# Fitting a helical minibinder to a nucleoside 2-deoxyribosyltransferase

A binder for this site has a mixed surface to cover. Aromatic and aliphatic side chains offer good packing, but charged and polar groups lie among them, and burying those without a partner is costly. The target is a nucleoside 2-deoxyribosyltransferase from Planctomycetota, and the binder is an 86-residue protein with three helices.

Target sequence: MKIFLAGIMQGSHFGTLVHDQQYRQSLRTILEAHWPQAEVYDPFAGHANSISYSRNRAREVFLEHVDMCRRADLVIAFIPEASLGTAIEIWEAWQHGRTVVTISPMVHNWVVLLASAKVYRDQEEFQAALHSGQIDSLVKKSKTAKTD

Starting binder: NKKIEMLKGIAEIAEEELEEFKKNGNADYDELQFIIAILDFIIDYIDDYIKKTKSAKDKKAYKKLKKQISDVLKELEKLLKKAEKQ

Predicted structure:
């Protein structure tokens, strides 16, 4: 099972404004405990210095992350505020029939509403849903729909 | 058309990002480069949709969105040049 952590990519508005880097570490730990064999990709873990990347390097890294979203089984997006990079990532996942769940107070944004199978207000709501098996059900439902 | 609805949402976010850069006054050079790279990528997507769509109505909508996003890109490029002088 491949999981991509969208919306915490270094070098976007997250890295310089309202991003909480401890949030990513906490989320990864919870996911790895729930799915011990899952491949959790955290774009920040490999690109801690991405805010200083050149335009060409930043484009290359972004395109790699978009490709990873297209191939993921589950994309978990953290969107505490508007982010164009994250909007593209969840849009690409949605277009390729991937399960997107979003943690965001922005419940009225068109991209969030259209791309997300479920939107959680905060990490506490996400954790409760994860432990109850709701996220597992969303992933299974998406795979069944794709075979049609 | 869900693709058009998604692009409308993306265009709206792009405009919000631009306004935040203008509001803050001290535009971050690397953040501007990153957003410009994303908008270039989005324009490539819209061009592909224009090429593939058979609907004249949808094609017109895609072209309108392309212009809207291209205008944002042009404004961001102005801000980038200003940031280079610092």
């Amino acid at each position: 099972m491949k999981i991509f952590l969208a919306g915490i990519m270094q070098g976007s508005h997250f890295g310089t404004l309202v991003h909480d880097q401890q949030y990513r570490q906490s989320l990864r730990t919870i996911l790895e405990a729930h799915w011990p064999q899952a491949e959790v990709y955290d774009p920040f873990a490999g690109h801690a210095n991405s805010i200083s990347y050149s335009r060409n390097r930043a484009r290359e890294v972004f395109l790699e992350h978009v490709d990873m979203c297209r191939r993921a089984d589950l994309v978990i997006a953290f969107i505490p505020e508007a982010s164009l990079g994250t909007a593209i990532e969840i849009w690409e996942a949605w277009q390729h029939g991937r399960t997107v769940v979003t943690i965001s107070p922005m419940v009225h944004n068109w991209v969030v509403l259209l791309a997300s199978a479920k939107v959680y207000r905060d990490q506490e709501e996400f954790q409760a849903a994860l432990h109850s098996g709701q996220i597992d059900s969303l992933v299974k439902k998406s795979k069944t729909a794709k075979t049609d | 058309n869900k693709k058009i609805e998604m692009l409308k949402g993306i265009a709206e976010i792009a405009e919000e990002e631009l306004e935040e850069f203008k509001k803050n006054g001290n535009a971050d050079y690397d953040e501007l480069q990153f957003i410009i790279a994303i908008l270039d990528f989005i324009i490539d997507y819209i061009d592909d949709y224009i090429k593939k769509t058979k609907s004249a109505k949808d094609k017109k909508a895609y072209k309108k969105l392309k212009k809207q996003i291209s205008d944002v890109l042009k404004e961001l490029e102005k801000l980038l040049k200003k940031a280079e002088k610092q």

All structures and effects here come from computation, and none from experiment. Each variant is compared with the baseline, the best design so far. Mutations are always in the binder.

## Helix 2 and the neighboring face of helix 1

Q: Is binding preserved in the I13→E + A37→V + I38→Q variant?

A: Preserved and improved, by prediction, so this becomes the baseline. Alanine 37 meets only target R59, whereas the branched valine also reaches A58 and F62. Q38 keeps target F62 and I88 and trades L84 for G85, while E13 loses target N109. Fuller packing at 37 may help, but the three mutations share the credit.

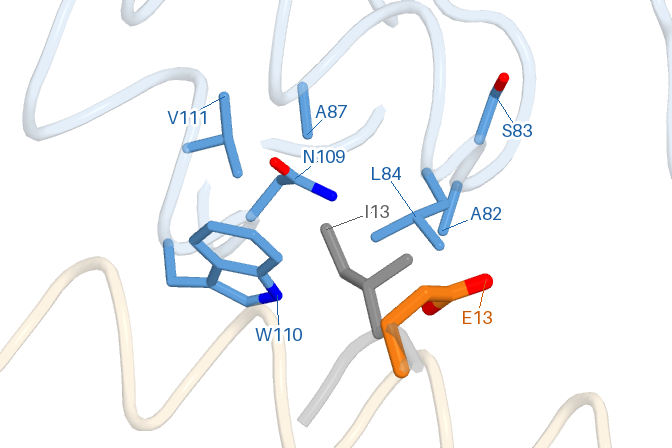
I13→E near target A82, L84 and N109, with the old side chain gray, the new one orange and target residues blue. The close-ups each come from a single predicted structure, whose polar contacts are dashed; only those that persist from model to model count as bonds in the text.

Q: Suppose someone swaps in E31→S + V37→W. Is that an upgrade?

A: No, a predicted downgrade, with no reliable pose to inspect. In the baseline, E31 lies against target S12, and V37 sits among target A58, R59 and F62. An indole may be too large for that space.

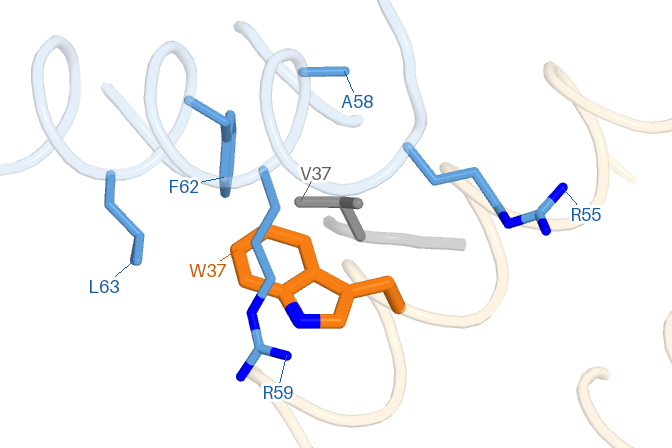
V37→W beside target A58, R59 and F62.

Q: Is E5→G + D30→L harmful or helpful?

A: Neither, the prediction suggests, so the baseline stays. Position 5 only grazes the target either way. L30 replaces a hydrogen bond to the backbone of target Y53 with packing on I51 and Y53, perhaps an even trade.

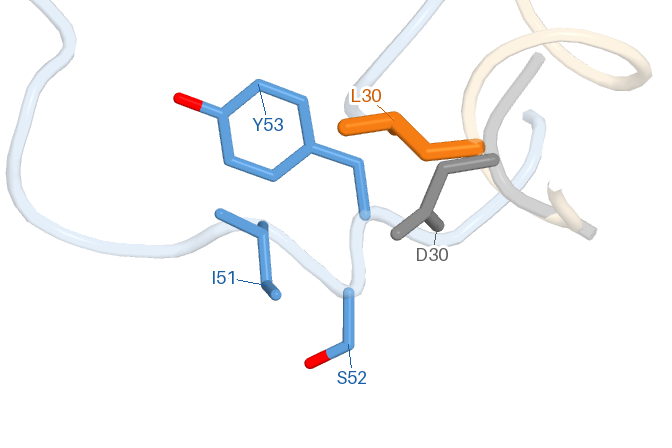
D30→L beside target I51, S52 and Y53.

Q: Does binding hold up with D40→G + Y49→F?

A: No, it is predicted to fall. F49 still packs on target W91 but lacks the hydroxyl that bonds to target Q95. G40 gives up a faint contact with target R59, and glycine also tends to destabilize helices. Either could account for the loss.

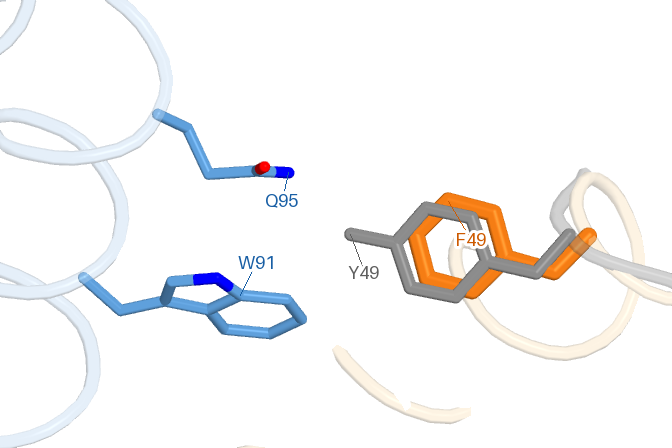
Y49→F beside target W91 and Q95.

Q: Would G9→Q + A83→V be an upgrade?

A: Yes, a predicted upgrade, and both mutations are kept. Glycine 9 hardly reaches target W110, but glutamine packs on target N109 and V111, and binder E13 gains a hydrogen bond to N109. Position 83 has no lasting target contact, so Q9 is the likelier contributor, though it is not tested alone.

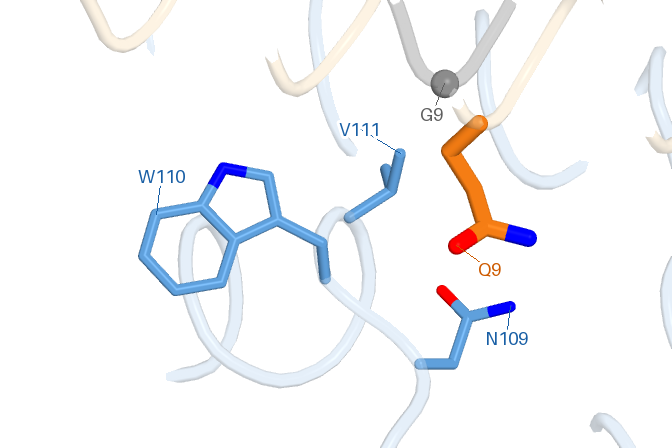
G9→Q beside target N109, W110 and V111.

Q: Does E13→N + Y49→T harm or help?

A: It harms badly in the prediction, and no dependable pose emerges. Baseline E13 packs on target A82 and L84 and bonds to N109, while Y49 now only brushes target W91 and Q95. Both replacements are shorter and may fall short of these partners.

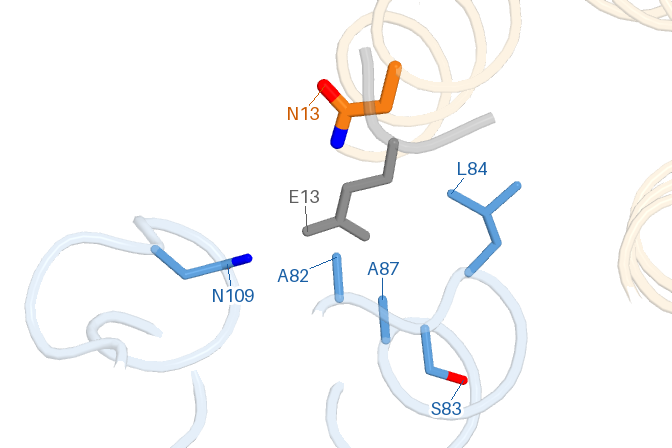
E13→N near target A82, L84 and N109.

## The hydrophobic center and its borders

Q: Is binding preserved with I10→M + Y45→R?

A: Preserved and greatly improved, in the model, giving a new baseline. Isoleucine 10 packs on target L84 alone, while the longer, flexible methionine adds A87 and W91. Binder M6 also gains target W94 and A115. R45 loses the tyrosine's packing on target W91 and its hydrogen bond to E92, so the contacts point toward M10 without proving it responsible.

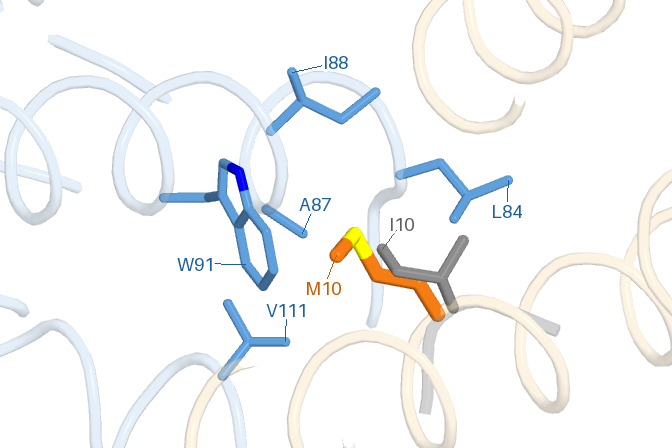
I10→M among target L84, A87 and W91.

Q: Suppose we try I36→L + Q38→I. Is that a step up?

A: No, a large predicted step down. L36 sits more firmly on target R55, but I38 lacks the glutamine's contact with target F62, and binder F34 loses target Y53 and A58. A branched hydrophobe at 38 may seat the helix less well, although L36 could also be at fault.

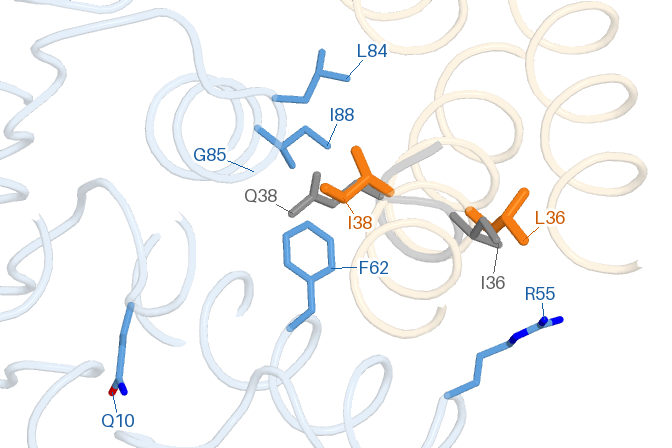
Q38→I and I36→L with target R55, F62, L84, G85 and I88.

Q: Is E13→I + E31→A harmful or helpful?

A: Neither, as computed, and the baseline stands. I13 gives up the hydrogen bond to target N109 but adds packing on S83, L84 and W110, which may compensate. A31 loses the contact with target H13.

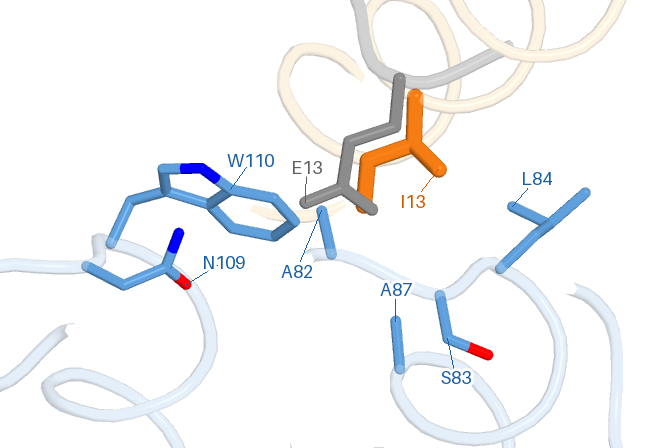
E13→I near target A82, S83, L84 and W110.

Q: Does binding survive Q38→S + R45→M + E77→D?

A: Yes, it is predicted to be essentially unchanged, so nothing is adopted. S38 retains only target L84, M45 grazes target W91 and E92, and D77 keeps the salt bridge to target R55. Extensive packing at 38 therefore seems dispensable, as does a positive charge at 45.

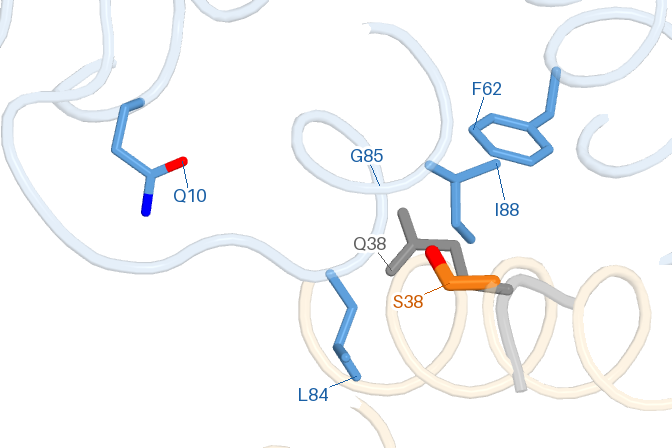
Q38→S near target F62, L84, G85 and I88.

Q: Would swapping in E13→I + F34→M be an upgrade?

A: No, more of a predicted wash, and neither is kept. I13 again exchanges the bond to target N109 for packing on S83 and L84. M34 holds target A58 and trades Y53 for F62, suggesting that it needs no aromatic ring.

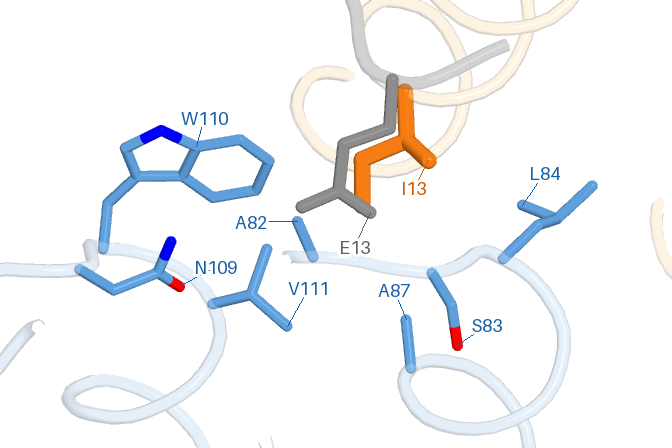
E13→I near target A82, S83, L84 and N109.

Q: Is A14→I + V37→L helpful or harmful?

A: Very harmful, according to the prediction. I14 packs on target L84, which the alanine only brushes, while binder M10 loses that contact. L37 keeps target R59 and F62 but loses A58. Added hydrophobic bulk at either position may push the helices out of place.

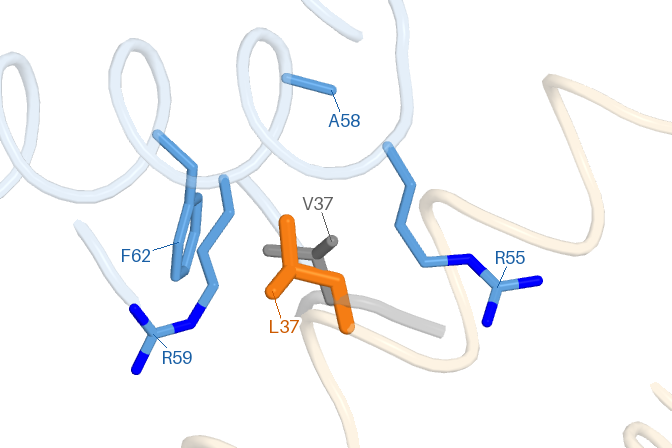
V37→L beside target A58, R59 and F62.

## The polar edge

Q: Is binding preserved in the D28→N + E31→N variant?

A: Yes, essentially preserved in the model, and the baseline stays. N28 picks up target H13, while N31 goes from packing on H13 to skimming G11, S12 and H13. Neither negative charge appears necessary.

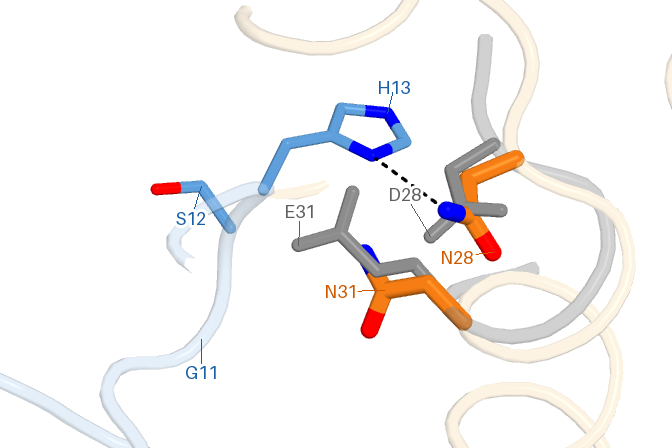
E31→N and D28→N beside target G11, S12 and H13.

Q: Suppose someone introduces Q33→E + F34→H + V37→E. Is that an upgrade?

A: No, the prediction is about level, so these are dropped. E33 turns a hydrogen bond with target R55 into a salt bridge, but binder E77 loses its own. H34 gives up target Y53 and A58, and E37 keeps only R59. Acids beside these arginines may offset the lost packing.

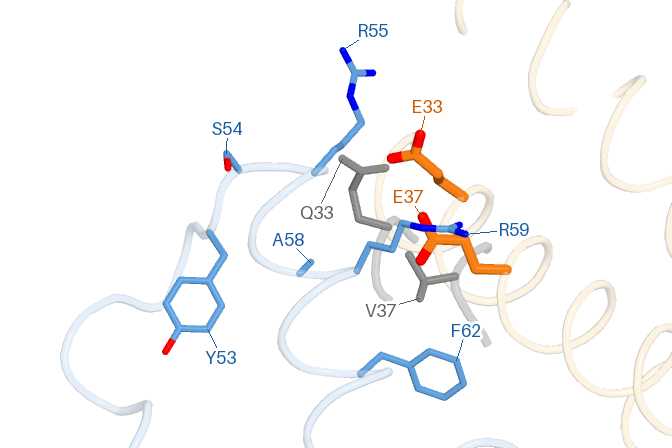
V37→E and Q33→E near target R55, A58, R59 and F62.

## Around the target's tryptophans

Q: Is M10→F + A14→V harmful or helpful?

A: Harmful, the model indicates. F10 gains target I88 and W110 but loses W91, and binder M6 loses target W94, V111 and L114. V14, like alanine, scarcely meets target L84. The rigid ring may shift helix 1 where methionine can adapt.

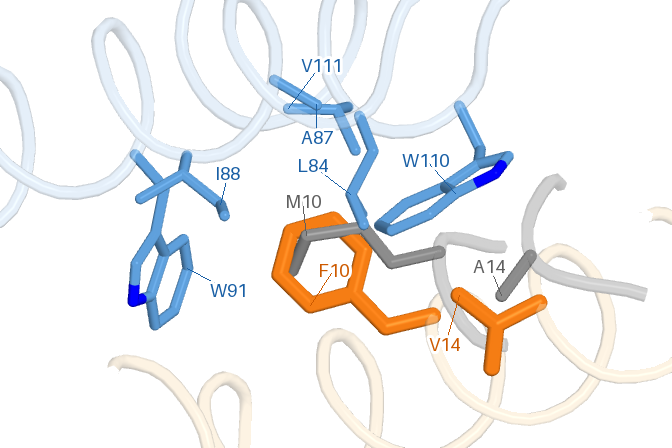
M10→F and A14→V among target L84, A87, I88, W91 and W110.

Q: Is binding retained with M6→V + Q9→N?

A: Yes, it is expected to stay about the same, leaving the baseline in place. V6 keeps target W91 and gains W110 but loses W94, V111, L114 and A115. N9 holds only target V111. The contacts do not explain why so much loss costs so little.

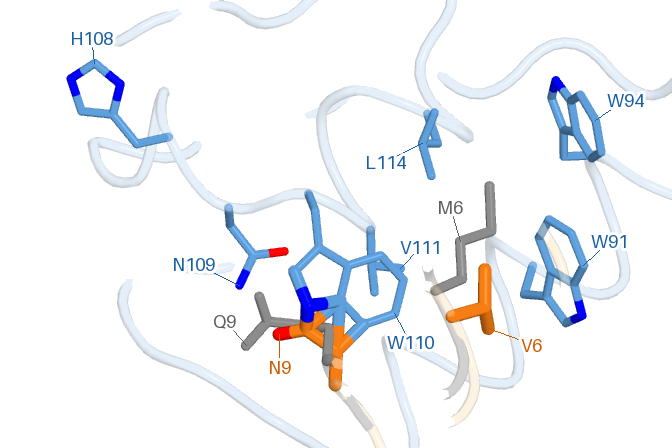
M6→V and Q9→N near target W91, W94, N109, W110 and V111.

Q: Would K3→R + I35→W be an upgrade?

A: No, a steep predicted downgrade. R3 trades packing on target W94 for a hydrogen bond to Q95, and W35 packs on target L84, which isoleucine only grazes. Binder Q9 loses target N109 and its backbone bond to W110, so the added bulk may displace helix 1.

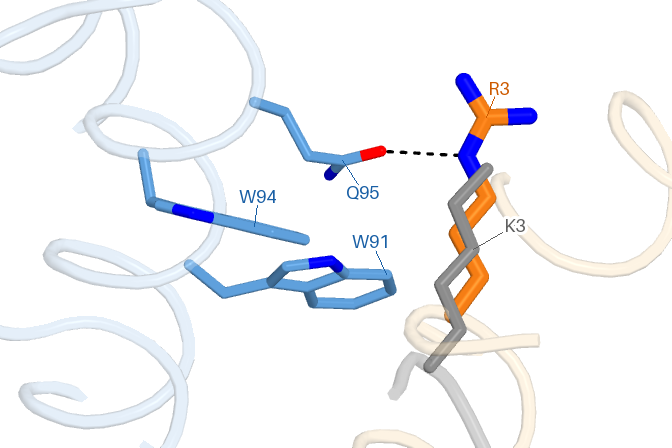
K3→R beside target W91, W94 and Q95.

Q: Is K3→T + F41→Y harmful or helpful?

A: Helpful, by prediction, and both are kept. Y41 retains the phenylalanine's packing on target F62, L63, I88 and E92, loses V66, and adds hydrogen bonds to R70 and E92. Position 3 moves from target W94 to W91. A hydroxyl plausibly suits this boundary between oily and charged residues, though T3 may contribute.

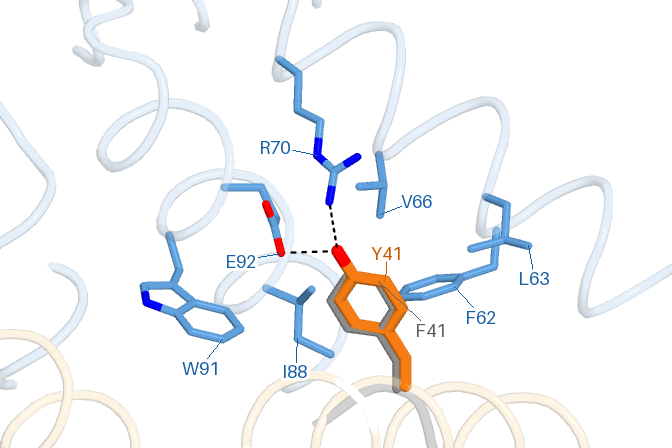
F41→Y among target F62, L63, R70, I88 and E92.

## What the target wants

That last variant is the best overall, with a confidently modelled interface and predicted binding far better than the start. It carries K3→T + G9→Q + I10→M + I13→E + A37→V + I38→Q + F41→Y + Y45→R + A83→V.

Final binder: NKTIEMLKQMAEEAEEELEEFKKNGNADYDELQFIIVQLDYIIDRIDDYIKKTKSAKDKKAYKKLKKQISDVLKELEKLLKKVEKQ

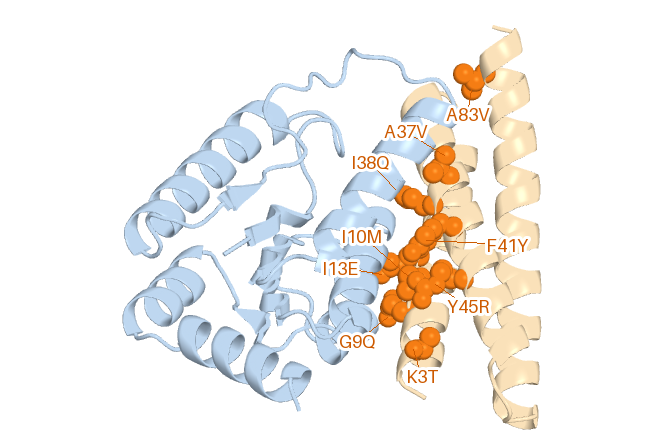
The final complex, with the target pale blue, the binder pale orange and side chains that differ from the start as orange spheres.

The predictions favor flexible hydrophobic packing on target L84, A87, W91 and V111, supplied by binder M10 and M6, although valine is tolerated at 6. Beside target F62 and I88, they favor glutamine at 38, with serine tolerated, and tyrosine at 41, whose hydroxyl reaches target R70 and E92. Compact valine suits 37, and glutamate is accepted there alongside other polar changes.

Toward the edges, the favored design has binder Q9 against target N109 to V111, Y49 bonded to target Q95, and R45 paired with target E92, though methionine also serves at 45. Position 13 takes glutamate or isoleucine, and 28, 30 and 31 are fairly forgiving.

The predictions discourage leucine or tryptophan at 37, isoleucine at 38, phenylalanine at 10, extra bulk at 14 or 35, asparagine at 13 and replacing Y49. Each warning comes from paired mutations, so the blame for any single one remains an inference.